The binder covered a mixed surface of the molybdopterin synthase catalytic subunit from Gammaproteobacteria: neighbouring helices, the loops beside them and exposed strands, including the one that ends the chain. Computed interface scores stand behind every statement about binding here, and no structure or outcome was measured.

Target sequence: MHETRIVVGPAPFSVGEEYSWLAARDEDGAVVTFTGKVRNHNLGDSVKALTLEHYPGMTEKALAEIVAKARSRWPLGRVTVIHRVGELWPGDEIVFVGVTSAHRSSAFDAGQFIMDYLKTRAPFWKREATPEGDRWVEARDSDQQLAKRW

Starting binder, a 65-residue minibinder: GEIIRMTLPFVFEDENGKWYIIEVELDVDAEDIYKPTEEKVDEVYDEYMEKGEKKFEKILEEQNQ

Backbone model:
Amino acid sequence: MHETRIVVGPAPFSVGEEYSWLAARDEDGAVVTFTGKVRNHNLGDSVKALTLEHYPGMTEKALAEIVAKARSRWPLGRVTVIHRVGELWPGDEIVFVGVTSAHRSSAFDAGQFIMDYLKTRAPFWKREATPEGDRWVEARDSDQQLAKRW
Amino acid sequence: GEIIRMTLPFVFEDENGKWYIIEVELDVDAEDIYKPTEEKVDEVYDEYMEKGEKKFEKILEEQNQ
Repeated sequence: MHETRIVVGPAPFSVGEEYSWLAARDEDGAVVTFTGKVRNHNLGDSVKALTLEHYPGMTEKALAEIVAKARSRWPLGRVTVIHRVGELWPGDEIVFVGVTSAHRSSAFDAGQFIMDYLKTRAPFWKREATPEGDRWVEARDSDQQLAKRW
Repeated sequence: GEIIRMTLPFVFEDENGKWYIIEVELDVDAEDIYKPTEEKVDEVYDEYMEKGEKKFEKILEEQNQ
């Protein structure tokens, strides 16, 4: 059985519950998970909420395509990709990637491929609350114009 | 309304089976972030695919323009 779970939205998620679903297949000998959290990136300002937005429908289609590509290259069982949007604070869990496979190398490689896709952070914008008011900023941590090889 | 730039990663496979992750830029209406129509989502997705394929073709041609 071949199941994919993709969620982009404001709701918090439970790593334990997501792991339990991923780990339920007896055919899969490997479960690889990654959880990303909002860091305190204080660059001279007070700690602030991060507000993320995405293009609804579009983000999910793009993620579904990336998971489908991963399945075309690696034999995978279950795959979960969750990315939160909305108001987030330092320490909040913001992204979850889970991948299962009969083979450890496939789970790690596919998981890393999906995480590399998400690492560009390109499909998200953030709205920062500043003393001057809210403004749109890119959600990138660094400027990367890269054709990354896989 | 206000136009914002969406940068979206795009994956393509070359003739040798190698994959590349590249970035595609799209200009979108900021108000669509609240509730885009299904038709608008389809339009933006088609533009994303077209731009990704064009960028891929340029990379494969190995030409400086």

The binder's first strand ran past the target's W125, P123 and Y117. Its second strand paired with the backbone of target K148 and W150, and its helices lay over target Y55, M58 and K61. Each design was made from the current lead, initially this sequence, and compared with it.

The replacements M6V, T7F and V11Q, all in the first strand, scored far below the starting binder. V6 lost methionine's contact with target Y55, while F7 reached target K126 and E128. Binder V11 had sat against the target's I66, K69, F113 and Y117; glutamine touched only Y117 and R121, and the binder shifted. A polar amide probably suited that largely nonpolar patch poorly, though its effect was not isolated.

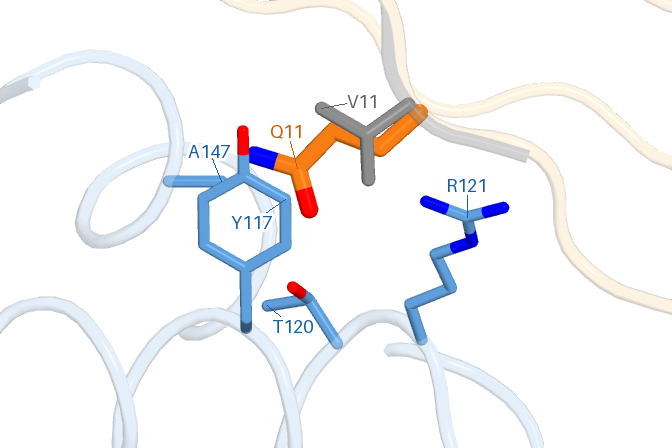
V11Q near target Y117, T120 and R121, with the old binder laid onto the new pose; the old side chain is gray, the new one orange and target residues blue. Throughout, dashed lines are the polar contacts of just the one model drawn; some don't hold up in repeat predictions, and the text doesn't count them.

With K18Q and I21M in the second strand, the modelled interaction got plainly stronger. Binder K18 had only grazed target W150, whereas glutamine hydrogen-bonded to its backbone and lay against target R149. M21 kept the pairing with target K148 and the packing on F113 and D116, exchanging W150 for Y117. Removing a positive charge near an arginine may have helped, as may methionine's flexibility. Both replacements were carried into the current lead.

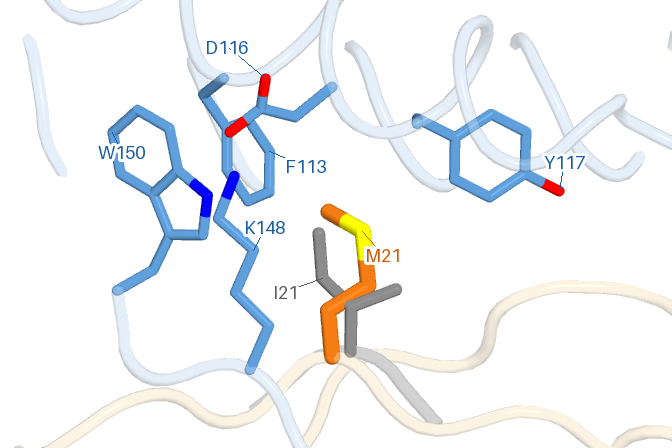
I21M among target F113, D116, Y117, K148 and W150.

M6L and T7R in the first strand, with I33P in the first helix, were predicted to be tolerated. L6 held target Y55 and W125 but not M58 or P123. R7 gave up hydrogen bonding to target E138 and sat near the like charge of R121, and P33 lost isoleucine's packing on target E53, W125 and W136. The contacts did not explain why these losses cost so little. The current lead stayed.

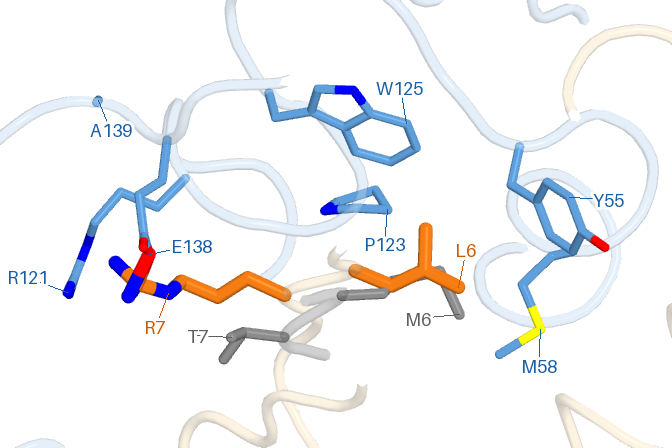
T7R and M6L with target Y55, M58, R121, W125 and E138.

Q18R in the second strand and V44I in the second helix underperformed in silico by a wide margin. I44 touched target Y55 and M58 just as valine had, but R18 found no stable partner in place of target R149 and W150, and the binder moved. Repulsion from R149 could have contributed.

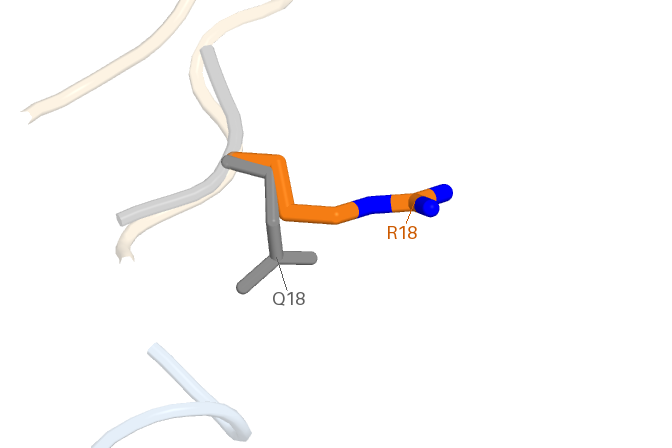
Q18R, with the old binder laid onto the new pose and no target residue near enough to draw.

The combination of I33T in the first helix, P36L in the following loop and Y45L in the second helix was predicted to be severely damaging. The binder could not be placed reliably, so its new contacts were unknown. The original residues had covered target W125, Y55, P56, M58 and K61, and disturbing so much packing at once may have been too much.

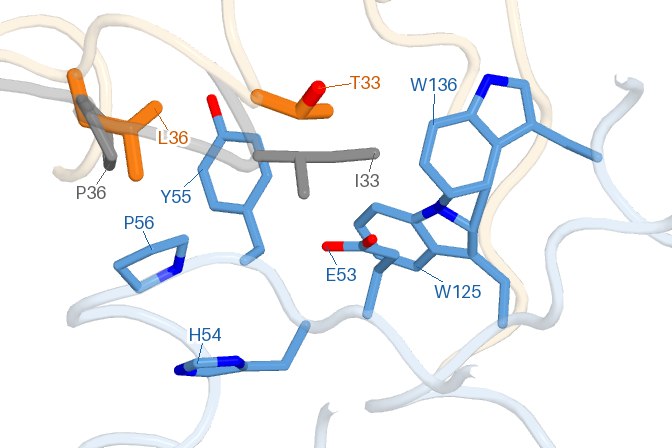
I33T and P36L beside target E53, Y55, P56, W125 and W136.

When Y45L was paired with Q18D, the modelled interaction got much weaker. L45 still touched target M58 and K61, and D18 formed a salt bridge with target R149. However, glutamine's hydrogen bond to the target's W150 backbone was gone, as were first-strand bonds to target W125 and E138. The new charge pair evidently did not make up for the other changes.

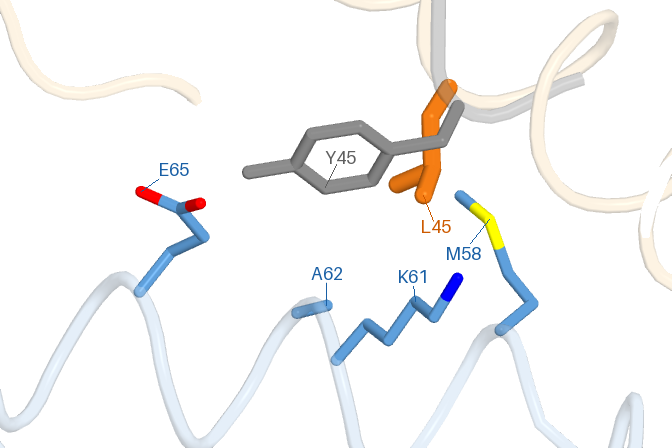
Y45L facing target M58, K61, A62 and E65.

I4L and R5M, early in the first strand, were predicted to be harmless, leaving the current lead in place. L4 added target W136 to its contact with W125. M5 lost arginine's contact with target E138 but kept the hydrogen bond to W125, which came from the binder's backbone and so needed no particular side chain.

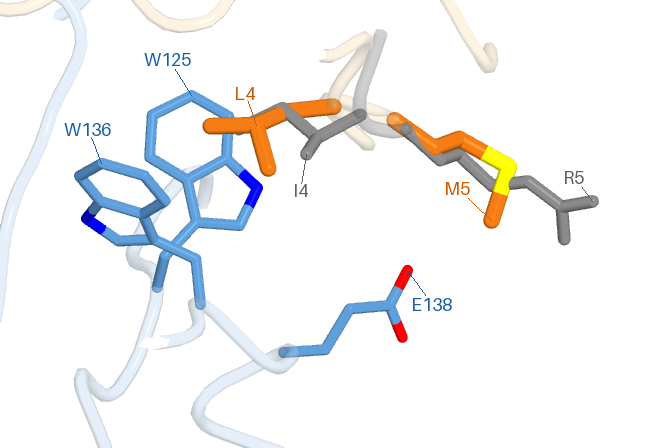
R5M and I4L near target W125, W136 and E138.

A design carrying P9A in the first strand, Q18W and Y45K scored far below the current lead. No trustworthy pose emerged. It had removed the proline resting on target Y117 and the amide bonded to target W150, and put a positive charge where tyrosine had met target K61. Any of these could have been responsible.

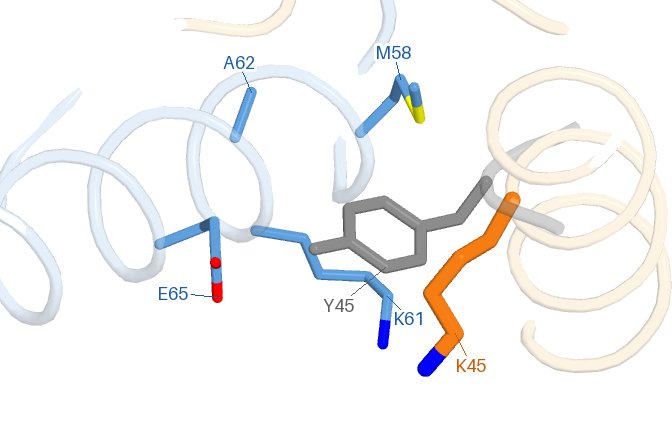
Y45K with target M58, K61, A62 and E65, the variant laid onto the earlier design's pose.

M21E with Y45H was predicted to be very harmful. H45 retained contact with target M58 and K61. E21 formed a salt bridge with target R121, but lost the pairing with K148 and the packing on F113, D116 and Y117, while binder V11 came off target I66 and F113. A carboxylate was probably a poor fit beside aromatic rings and the acidic D116.

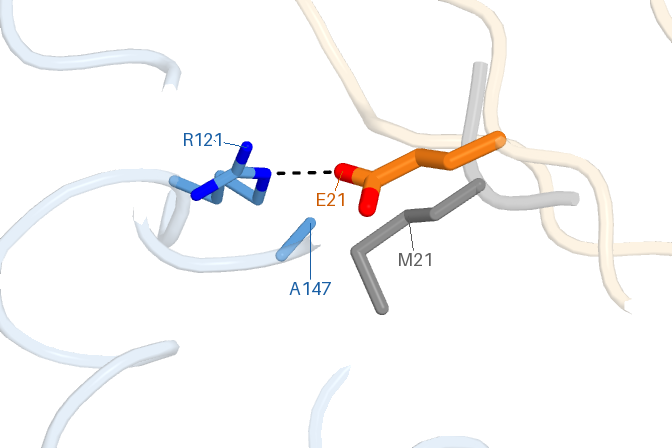
M21E with target R121 and A147, the old binder laid onto the new pose.

M6F and I33P, together with W19F in the second strand, plainly underperformed in silico. F19 preserved the backbone pairing with target W150 and most of tryptophan's packing, but no longer reached target W74. F6 lost target Y55 and P123, and P33 again made only glancing contact. Since I33P had been tolerated in other company, suspicion fell more on the phenylalanines.

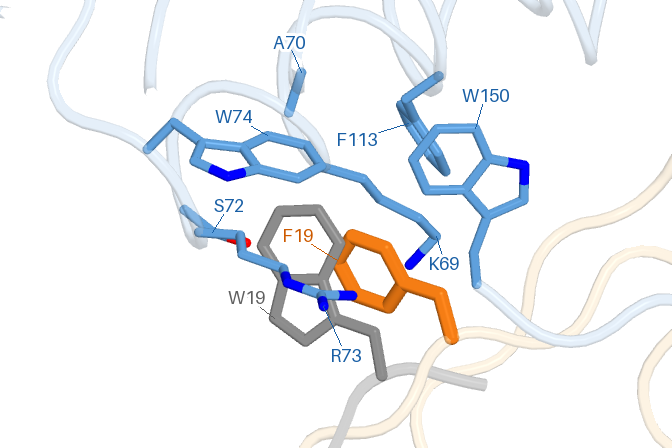
W19F amid target K69, R73, W74, F113 and W150.

The modelled interaction got far weaker with M6I and T7Y in the first strand and Y20Q in the second. The binder had no dependable placement. Previously, M6 had lain among target Y55, M58, P123 and W125, T7 had bonded to target E138, and Y20 had rested on target R149. As in the M6V design, a β-branched residue preceded a new aromatic one, a pairing that may fit badly here.

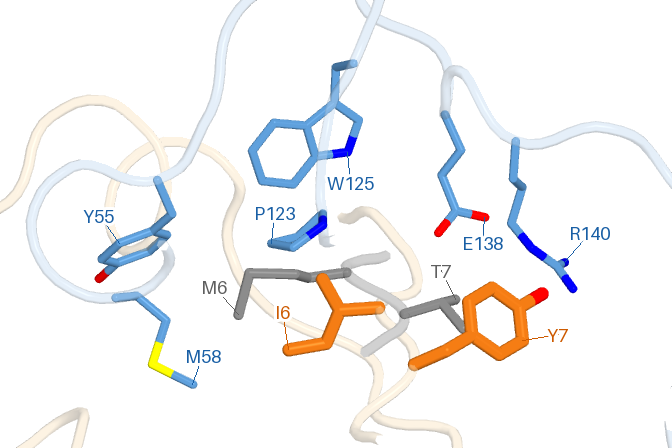
T7Y and M6I near target Y55, M58, W125 and E138, the variant laid onto the earlier design's pose.

E23D in the second strand, D32Y in the first helix and P36A scored about level with the current lead and were not kept. D23 maintained the salt bridge with target R140, and A36 touched target Y55 and P56 as proline had. Y32 still packed on Y55 without aspartate's hydrogen bond, suggesting that this bond was dispensable.

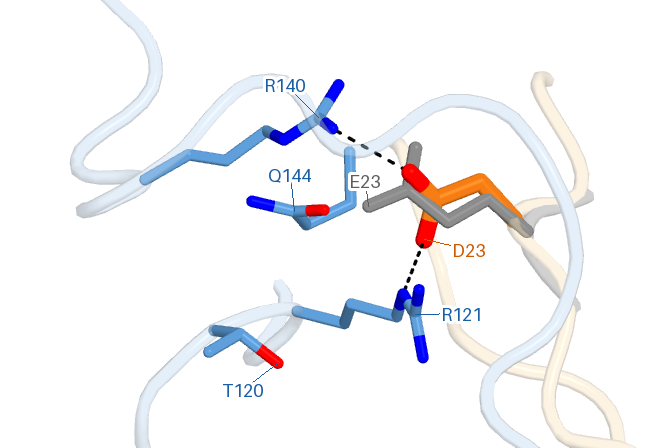
E23D with target T120, R121, R140 and Q144.

V11G and I33M were predicted to be highly damaging. Lacking a side chain, G11 left the target's I66, K69 and F113 and made backbone bonds with T120 and R121 as the binder shifted. M33 kept target W125, lost E53 and W136, and gained Y55. The echo of the V11Q design suggested that valine helped hold the strand in position.

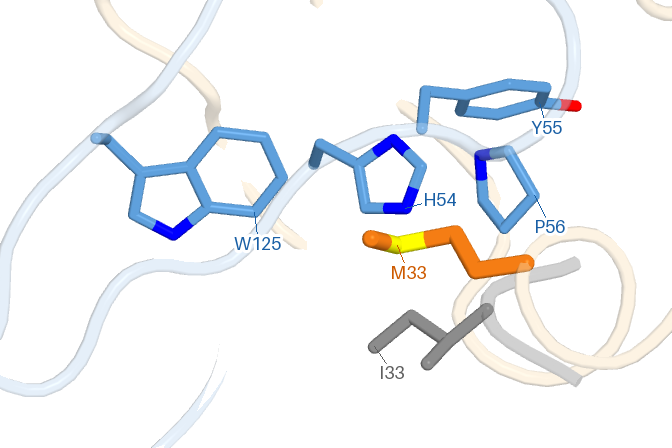
I33M by target H54, Y55, P56 and W125, the old binder laid onto the new pose.

D32S and I33Y in the first helix, with V41L in the second, scored far below the current lead. S32 scarcely reached target Y55. Y33 hydrogen-bonded to target E53 and touched Y55 but left W125 and W136, and L41 traded target G57 for Y55. Binder I4 and R5 also lost target W125, so the bulkier side chains may have displaced the first strand.

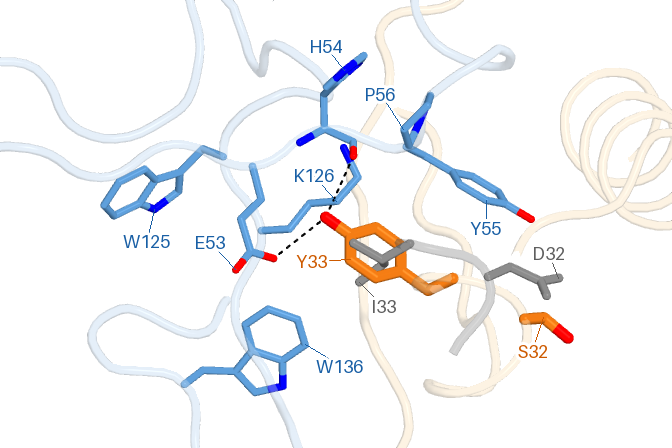
I33Y and D32S around target E53, Y55, W125 and W136.

E23M and L26I in the second strand, with Y48A in the second helix, clearly outperformed the current lead in silico. M23 exchanged the salt bridge with target R140 for packing on T120. Position 26 had no lasting target contact before or after, and A48 gave up tyrosine's contact with target M58. Elsewhere, binder T7 gained target A122 and the backbone of binder G17 bonded to target R73, while binder R5 lost its bond to W125. The binder may have settled more favorably overall, but no single replacement could be credited. All three were carried forward.

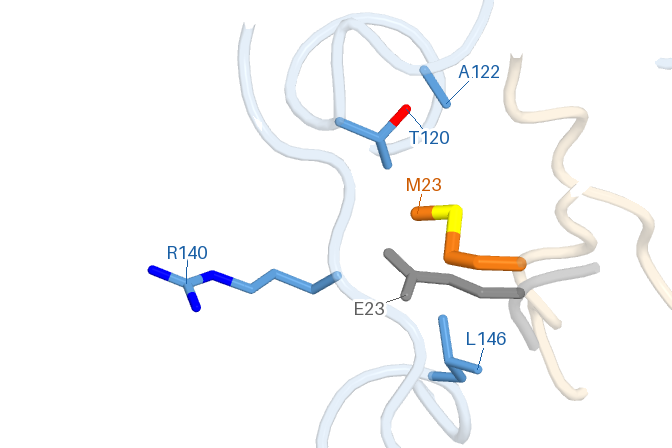
E23M with target T120, A122, R140 and L146.

M21W in the second strand, with K40M and Y45E in the second helix, made the modelled interaction far weaker than that of the new current lead. W21 kept target Y117 and reached I66 and K69, but the pairing with K148 was lost and the binder shifted, perhaps because the ring was too bulky. Position 40 only brushed target Y55 in either form. E45 gained a salt bridge with target K61 while losing A62 and E65.

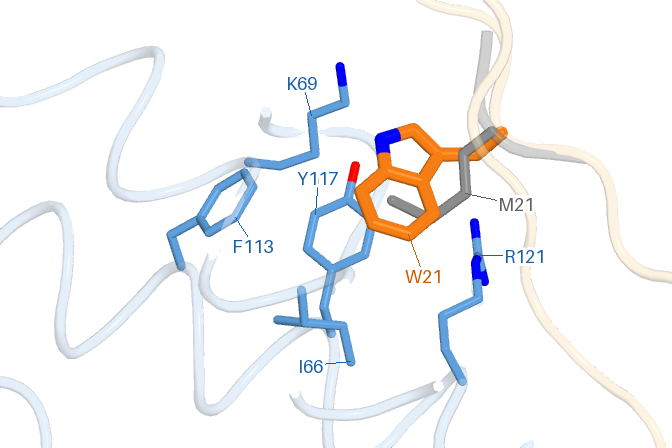
M21W among target I66, K69, F113, Y117 and R121, the old binder laid onto the new pose.

The best design therefore carried K18Q, I21M, E23M, L26I and Y48A. It scored far above the starting binder, with a confidently predicted interface.

Final sequence: GEIIRMTLPFVFEDENGQWYMIMVEIDVDAEDIYKPTEEKVDEVYDEAMEKGEKKFEKILEEQNQ

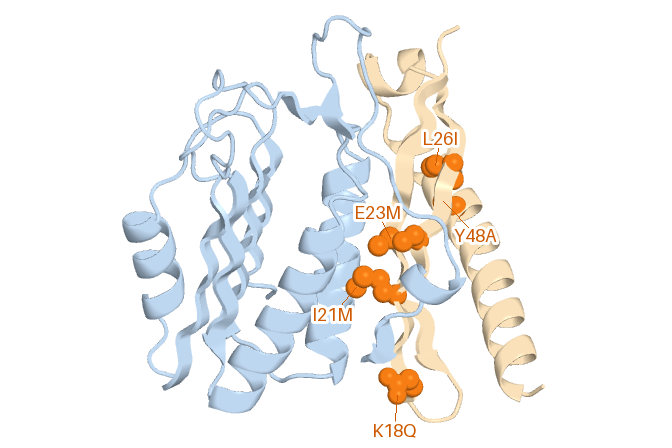
The whole final complex, with the target pale blue, the binder pale orange and side chains that differ from the start as orange spheres.

The predictions favored a binder whose second strand paired with target K148 and W150. Along it, they favored a neutral amide at 18 bonding to the W150 backbone, tryptophan at 19 against target K69, R73, W74 and F113, and flexible methionines at 21 and 23 on target Y117 and T120. They also favored a small nonpolar valine at binder position 11 on target F113, methionine or leucine at 6 by target Y55 and W125, and tyrosine at 45 across target M58 and K61. Binder positions 4, 5 and 23 appeared more forgiving.

Every design that replaced V11, Q18, M21 or Y45 scored far lower, although always alongside other replacements. The predictions argued against a charged or very bulky side chain at 18 or 21, and against giving up strand pairing or nonpolar packing at these four positions, even in exchange for a salt bridge.